Engineer: How does a binder grip a surface where acidic and basic side chains lie among exposed hydrophobic ones? That is the problem posed by this site on Immunity protein 50 of a polymorphic toxin system from Xanthomonadaceae.

The target: MISNSDAVTSIFGYWPDFADARLMSFDYSAKGVVTLELSYIDASAGKSAVVALLFTGVRDIQLGELASDNVLDRLDVADSTPLLVTLEPCIGLGGSFTCTAATVTGVVPNNSFKPNPLRGSA

The starting 65-residue minibinder: MTEQEAIELLLVILTAWQDRRVAALRRGERDDKDPRQQALRALIKWFRRRYPKAYAKVFYGEDVQ

This is the structural model for those sequences.
């Protein structure tokens, strides 16, 4: 269960799978903290935001292939004990880790996003 | 039509098919394991690696060189 998930669903109307999300920031602390900032687009609705995620109690890190450009195919947080976080990459960073808590710490909408006209906004 | 224009149109079509995935998410459905969706995501990944400028223009709305 992700704390403060309403901050994200209030923007998009659903919890995203983060397909095609760009990794804007990745931070790891040896104290078992991982922070991600993901730029996610719902092109059909004409909505975009940067979502900040904080994971605490992080263990069992199996992450690799961090690159200069990182794009997710999917981010999944399995509701288990501990939580299993899986990053499926399109390009760059991917893998998994476990954590005891996951929290949305910020959502910054991109109000200048303009969808491609051929796709439409609705 | 130029090759670049054709690639951009194909990407638009591929990303429009992705919109069915978003519609399912809005209904509270998890359709991540649909083979059709997996195939579309694989093609989009291929295009991102092969044609990164066209991908950025179409998907992120970026005008990159």
């Amino acid at each position: 269960m992700i704390s403060n998930s309403d901050a994200v669903t209030s923007i998009f109307g659903y919890w995203p799978d983060f397909a095609d999300a760009r990794l804007m920031s990745f931070d790891y602390s040896a104290k078992g903290v991982v922070t991600l900032e993901l730029s996610y687009i719902d092109a059909s609705a004409g909505k975009s935001a940067v979502v900040a995620l904080l994971f605490t109690g992080v263990r069992d890190i199996q992450l690799g292939e961090l690159a200069s450009d990182n794009v997710l195919d999917r981010l999944d947080v399995a509701d288990s004990t501990p939580l299993l976080v899986t990053l499926e990459p399109c390009i760059g960073l991917g893998g998994s880790f476990t954590c005891t808590a996951a929290t949305v710490t910020g959502v910054v909408p991109n109000n200048s996003f303009k969808p491609n006209p051929l796709r439409g906004s609705a | 039509m130029t090759e670049q224009e054709a690639i951009e149109l194909l990407l638009v079509i591929l990303t429009a098919w992705q919109d069915r995935r978003v519609a399912a998410l809005r209904r509270g459905e998890r359709d991540d394991k649909d083979p059709r969706q997996q195939a579309l995501r694989a093609l989009i990944k291929w295009f991102r690696r092969r044609y990164p400028k066209a991908y950025a223009k179409v998907f992120y709305g970026e005008d990159v060189q």

Analyst: Burying hydrophobic surface generally pays, while burying unpaired charge costs. Every structure and binding effect here is a computed prediction, not a measurement.

Engineer: Each step is compared with the best design so far, the parent sequence. What does L25F/F59E, in helices 1 and 3, do to binding? The start has no reliable pose, so the old contacts are unknown.

Analyst: It is predicted to impair binding. The variant cannot be placed confidently either, so contacts offer no explanation.

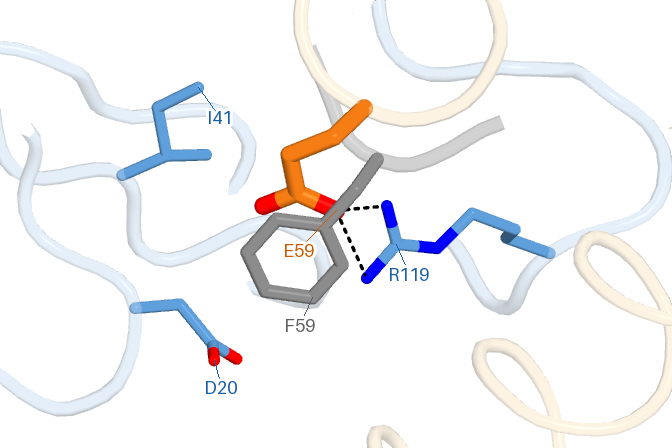
F59E with target Asp20, Ile41 and Arg119; close-ups show the old side chain gray, the new one orange and target residues blue. In every panel, a dashed line is a polar contact in that particular model; only those that persist from model to model count as bonds in the text.

Engineer: How does R41L/F59W, in helices 2 and 3, compare with that same parent sequence?

Analyst: It probably underperforms. The modelled pose stays uncertain, and neither change can be blamed alone.

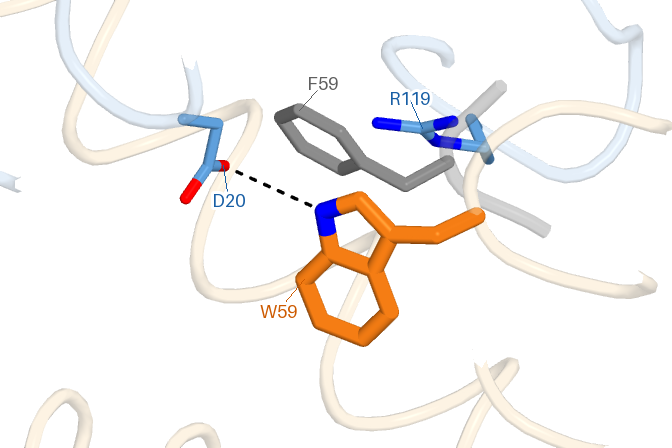
F59W with target Asp20 and Arg119.

Engineer: Would binding suffer with K57R, which keeps a positive charge in helix 3?

Analyst: No, it is predicted to hold steady, still without a dependable pose. The start remains the parent sequence.

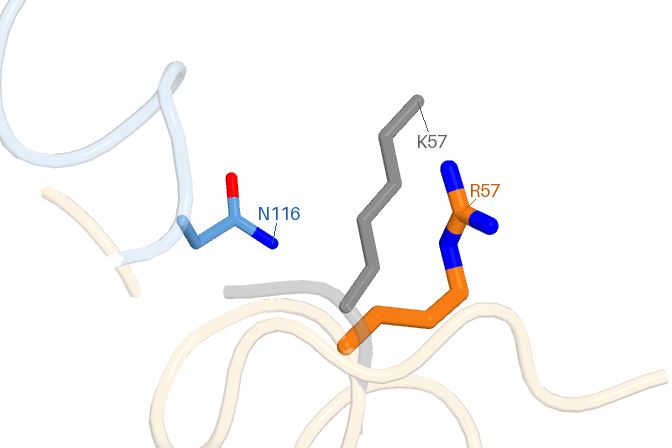
K57R with target Asn116.

Engineer: Should we expect improvement from L14Y in helix 1, where the leucine's contacts are likewise unknown?

Analyst: Yes, a large improvement is expected, and L14Y is carried forward. In a now confident pose, binder Tyr14 lies against target Ala43 and Ser44 and hydrogen-bonds to their backbone. Its larger ring and hydroxyl plausibly help seat the helix on that loop.

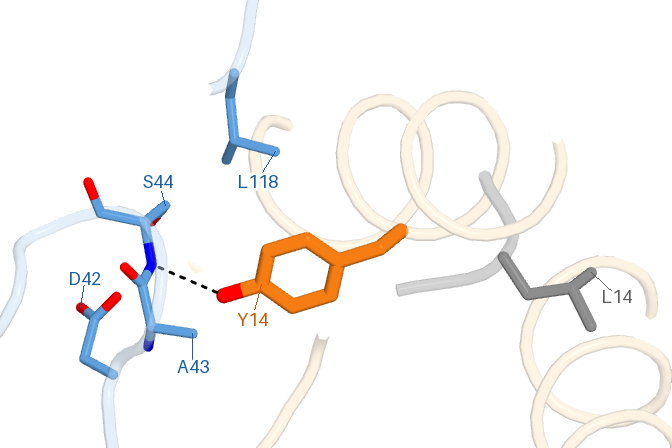
L14Y with target Asp42, Ala43, Ser44 and Leu118.

Engineer: Binder Phe59 now rests against target Asp20. What does F59R do?

Analyst: It impairs predicted binding. The arginine forms a salt bridge with target Asp20 and a hydrogen bond to the target's Ile41 backbone, but binder Tyr14 loses its hydrogen bonds. The new pairing may not repay the cost of stripping water from a charge.

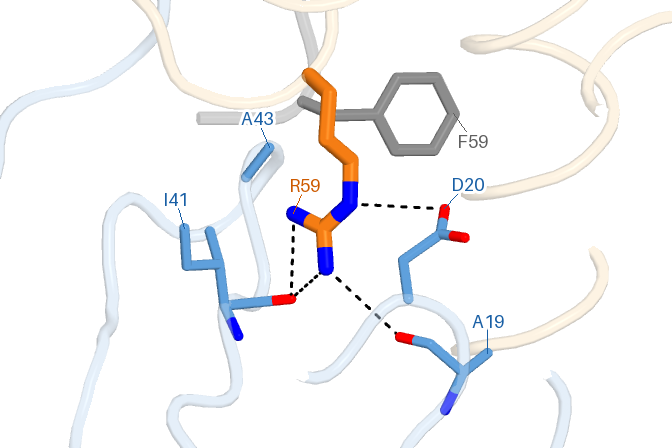
F59R with target Ala19, Asp20, Ile41 and Ala43.

Engineer: Binder Arg48 in helix 2 contacts target Val71 and Ile91, while the binder's loop residue Gly61 grazes target Asn116. How does R48T/G61R compare?

Analyst: It is predicted to fall far below the parent sequence. The pose shifts, with Arg61 reaching target Ser112 and Phe113 and Thr48 holding no lasting contact. Lost packing at position 48 may contribute, though the changes are not separated.

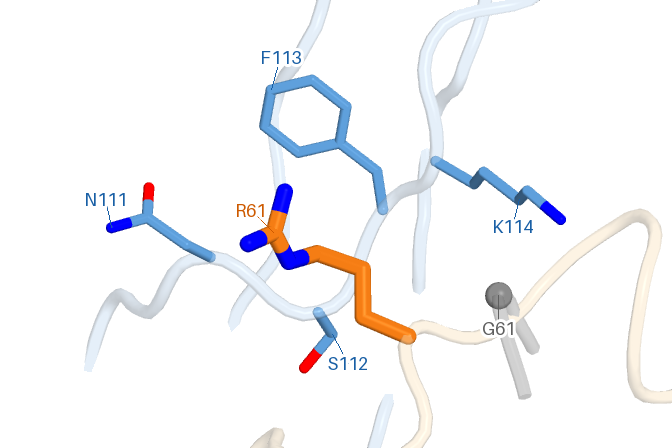
G61R with target Ser112 and Phe113, the old binder overlaid on the new pose.

Engineer: Binder Leu25 lies against target Tyr14 and Asp17. Would binding suffer with L25K?

Analyst: Yes, predicted binding suffers. Lysine keeps the tyrosine contact, pairs with target Asp17 and hydrogen-bonds to the backbone of target Trp15, while the binder's own Tyr14 loses its hydrogen bonds. A nonpolar neighbor may suit the target's aromatic ring better.

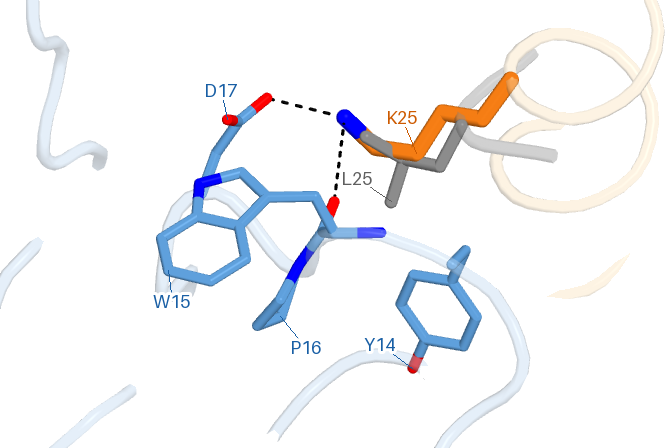
L25K with target Tyr14, Trp15, Pro16 and Asp17.

Engineer: Should R48P help, replacing the arginine that covers target Val71 and Ile91?

Analyst: No, expect a steep decline. Pro48 makes no stable contact with the target. Proline probably cannot reach that hydrophobic patch, and it may also distort helix 2.

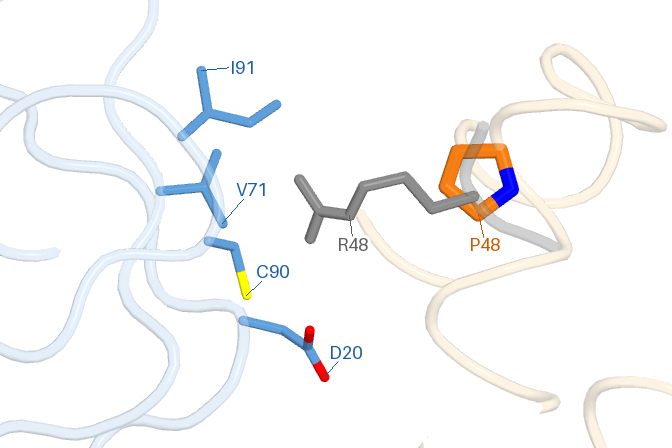
R48P with target Asp20, Val71, Cys90 and Ile91.

Engineer: What does V22W/R48N do? Binder Val22 in helix 1 touches target Tyr14, and Arg48 again starts on target Val71 and Ile91.

Analyst: It greatly impairs predicted binding. Trp22 keeps the tyrosine contact and hydrogen-bonds to target Asp42, but Asn48 only brushes target Cys90 and Ile91. A short side chain at 48 is again suspect, although the tryptophan may share responsibility.

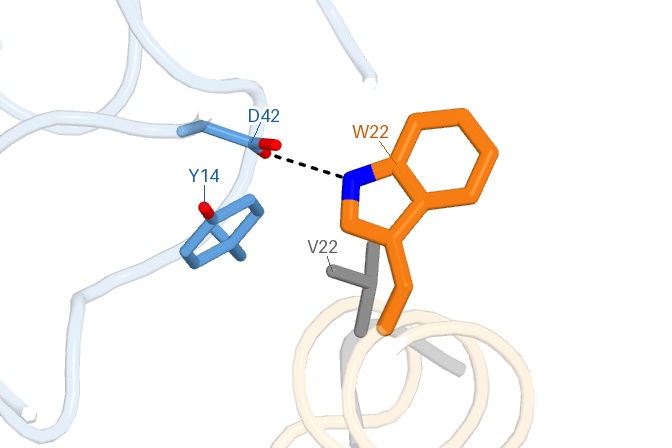
V22W with target Tyr14 and Asp42.

Engineer: Arg30, in a binder loop, sits near the similarly charged target Arg74. How does R30E fare?

Analyst: It probably underperforms by a wide margin, even though Glu30 forms a modelled salt bridge with Arg74. Binder Tyr14 and Gln18 lose hydrogen bonds to target Ser44, but the contacts do not explain so large a drop.

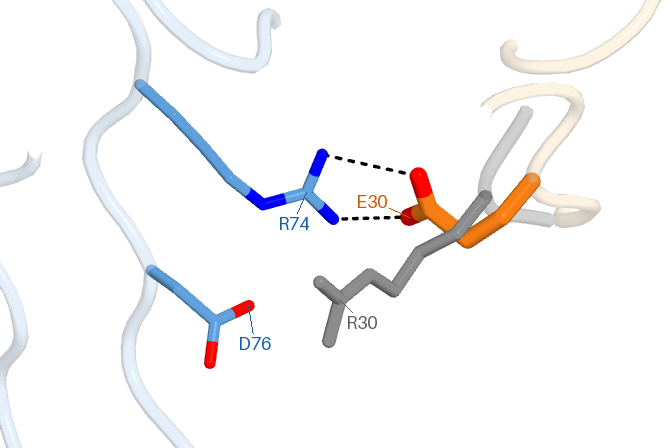
R30E with target Arg74 and Asp76.

Engineer: Would binding suffer if F59V replaced the ring resting on target Asp20?

Analyst: No, predicted binding improves, and F59V joins the parent sequence. Valine still touches Asp20, while binder Leu11 gains contact with target Arg119 and binder Arg21 with target Asp17. A compact, uncharged side chain may let the helices settle better. Binder Tyr14 loses its hydrogen bonds here too, so that loss alone is unlikely to explain the earlier declines.

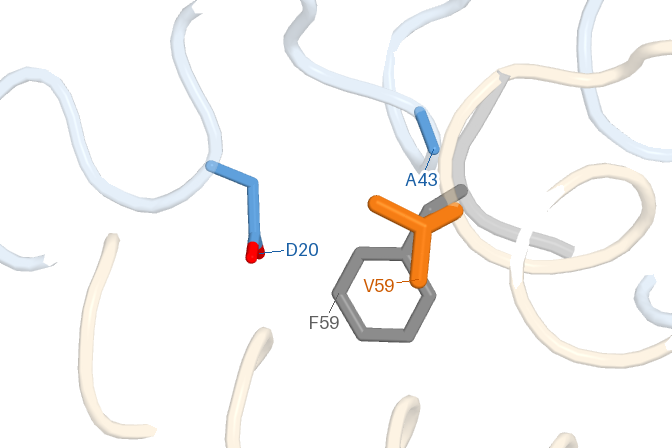
F59V with target Asp20 and Ala43.

Engineer: Binder Ile7 in helix 1 touches target Leu118, and Val59 touches target Asp20. Should we expect a gain from I7V/V59R?

Analyst: No, a large decline is expected. Val7 has no lasting contact. Arg59 meets target Asp20 and Ile41 and hydrogen-bonds to the Asp20 backbone, while binder Tyr60 loses its hold on that residue. Arginine may displace its neighbor, though shortening position 7 could also matter.

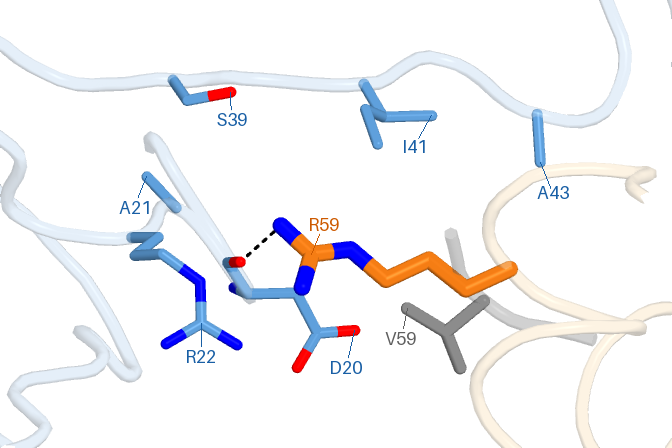
V59R with target Asp20, Arg22 and Ile41.

Engineer: Binder Arg48 now lies on target Cys90, and Lys57 skims target Asn116 and Leu118. What does R48L/K57R do?

Analyst: It enhances predicted binding, and both changes are kept. Leu48 rests on target Ile91, and the backbone of Arg57 hydrogen-bonds to target Asn116. Leucine plausibly offers hydrophobic reach that threonine, proline and asparagine lack. K57R alone looks neutral, but only in the uncertainly placed starting design, so the credit stays with the pair.

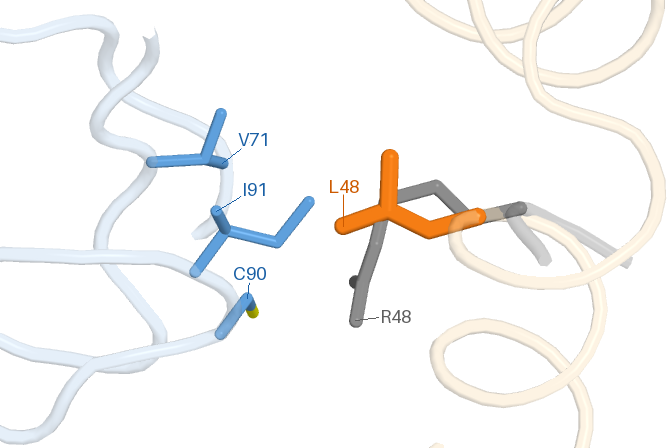
R48L with target Val71, Cys90 and Ile91.

Engineer: The binder's loop residue Asp32 forms a salt bridge with target Arg74, and Arg57 has that backbone bond. How does D32W/R57W compare?

Analyst: It probably matches the parent sequence, which stays. In the model, Trp32 spreads over target Asp17, Arg74 and Asp76, while Trp57 finds no steady partner. Added packing may offset the lost polar contacts.

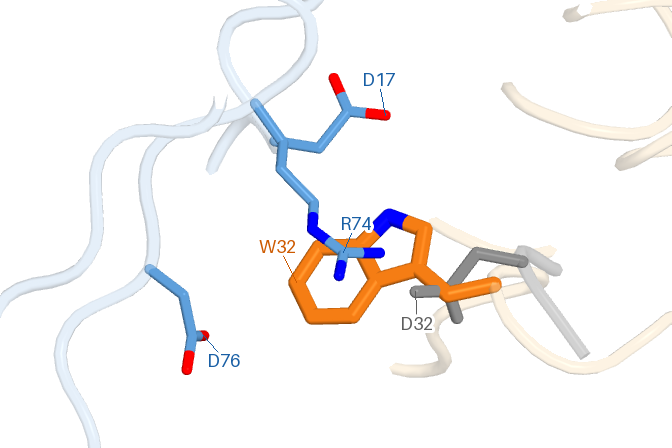
D32W with target Asp17, Arg74 and Asp76.

Engineer: Binder Asp19 in helix 1 pairs with target Arg119. Would D19E hurt binding?

Analyst: No, it is expected to hold steady, and the change is not kept. Glu19 has no persistent contact, which suggests that this salt bridge contributes little.

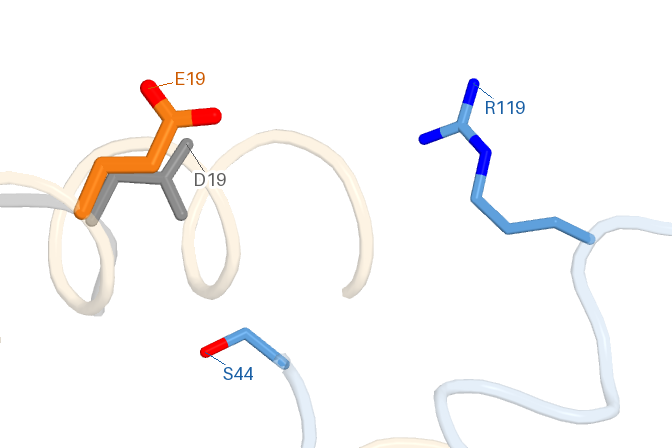
D19E with target Ser44 and Arg119.

Engineer: Binder Leu11 in helix 1 leans on target Leu118. Should L11S improve the binder?

Analyst: No, expect no meaningful difference, so Leu11 stays. Serine scarcely reaches Leu118, implying that this contact is dispensable.

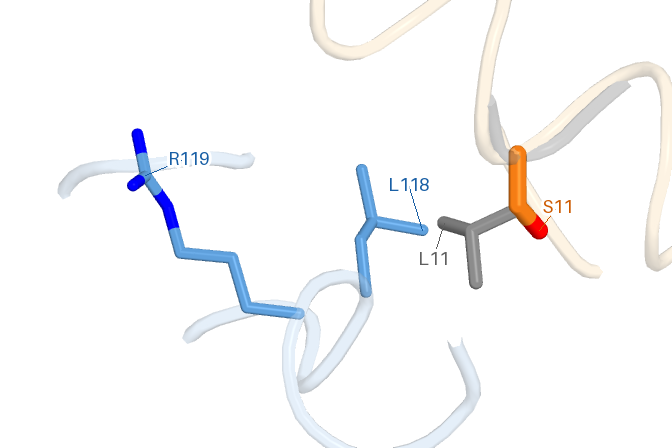
L11S with target Leu118 and Arg119.

Engineer: Which design ranks best overall?

Analyst: The one carrying L14Y/R48L/K57R/F59V, which has a confident modelled interface and is predicted to bind far better than the start.

Its sequence: MTEQEAIELLLVIYTAWQDRRVAALRRGERDDKDPRQQALRALIKWFLRRYPKAYARVVYGEDVQ

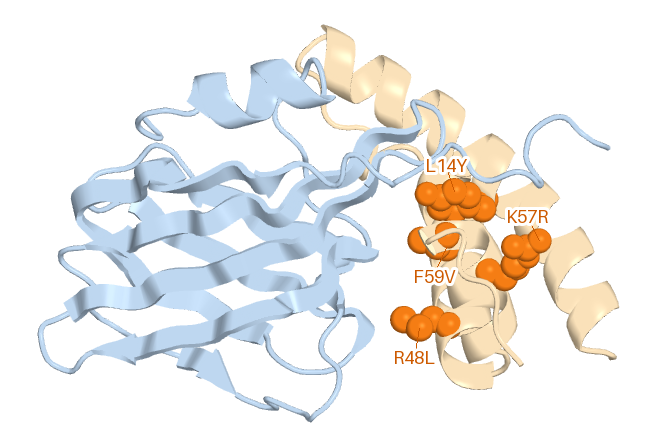
The final complex, with the target pale blue, the binder pale orange and side chains that differ from the start as orange spheres.

Engineer: What does this target want from a binder?

Analyst: The predictions favor tyrosine at binder position 14 against target Ala43, a small hydrophobic residue such as valine at 59 beside target Asp20, and leucine at 48 on target Ile91, accompanied by Arg57.

Polar contacts surround these in the model, though most are not tested individually. Binder Arg21 pairs with target Asp17, binder Arg41 and Lys45 with target Asp73, and binder Glu62 with target Arg22. Target Asp20 also engages binder Arg41, Tyr55 and Tyr60. Nearby, leucine is preferred over lysine at binder position 25, against target Tyr14.

Binder positions 11 and 19 appear tolerant, as do 32 and 57 when changed together. The predictions disfavor arginine at 59, glutamate at 30, and proline or probably any short polar residue at 48. They also caution against judging a change by its new salt bridge, since F59R, L25K and R30E each make one and each weaken predicted binding.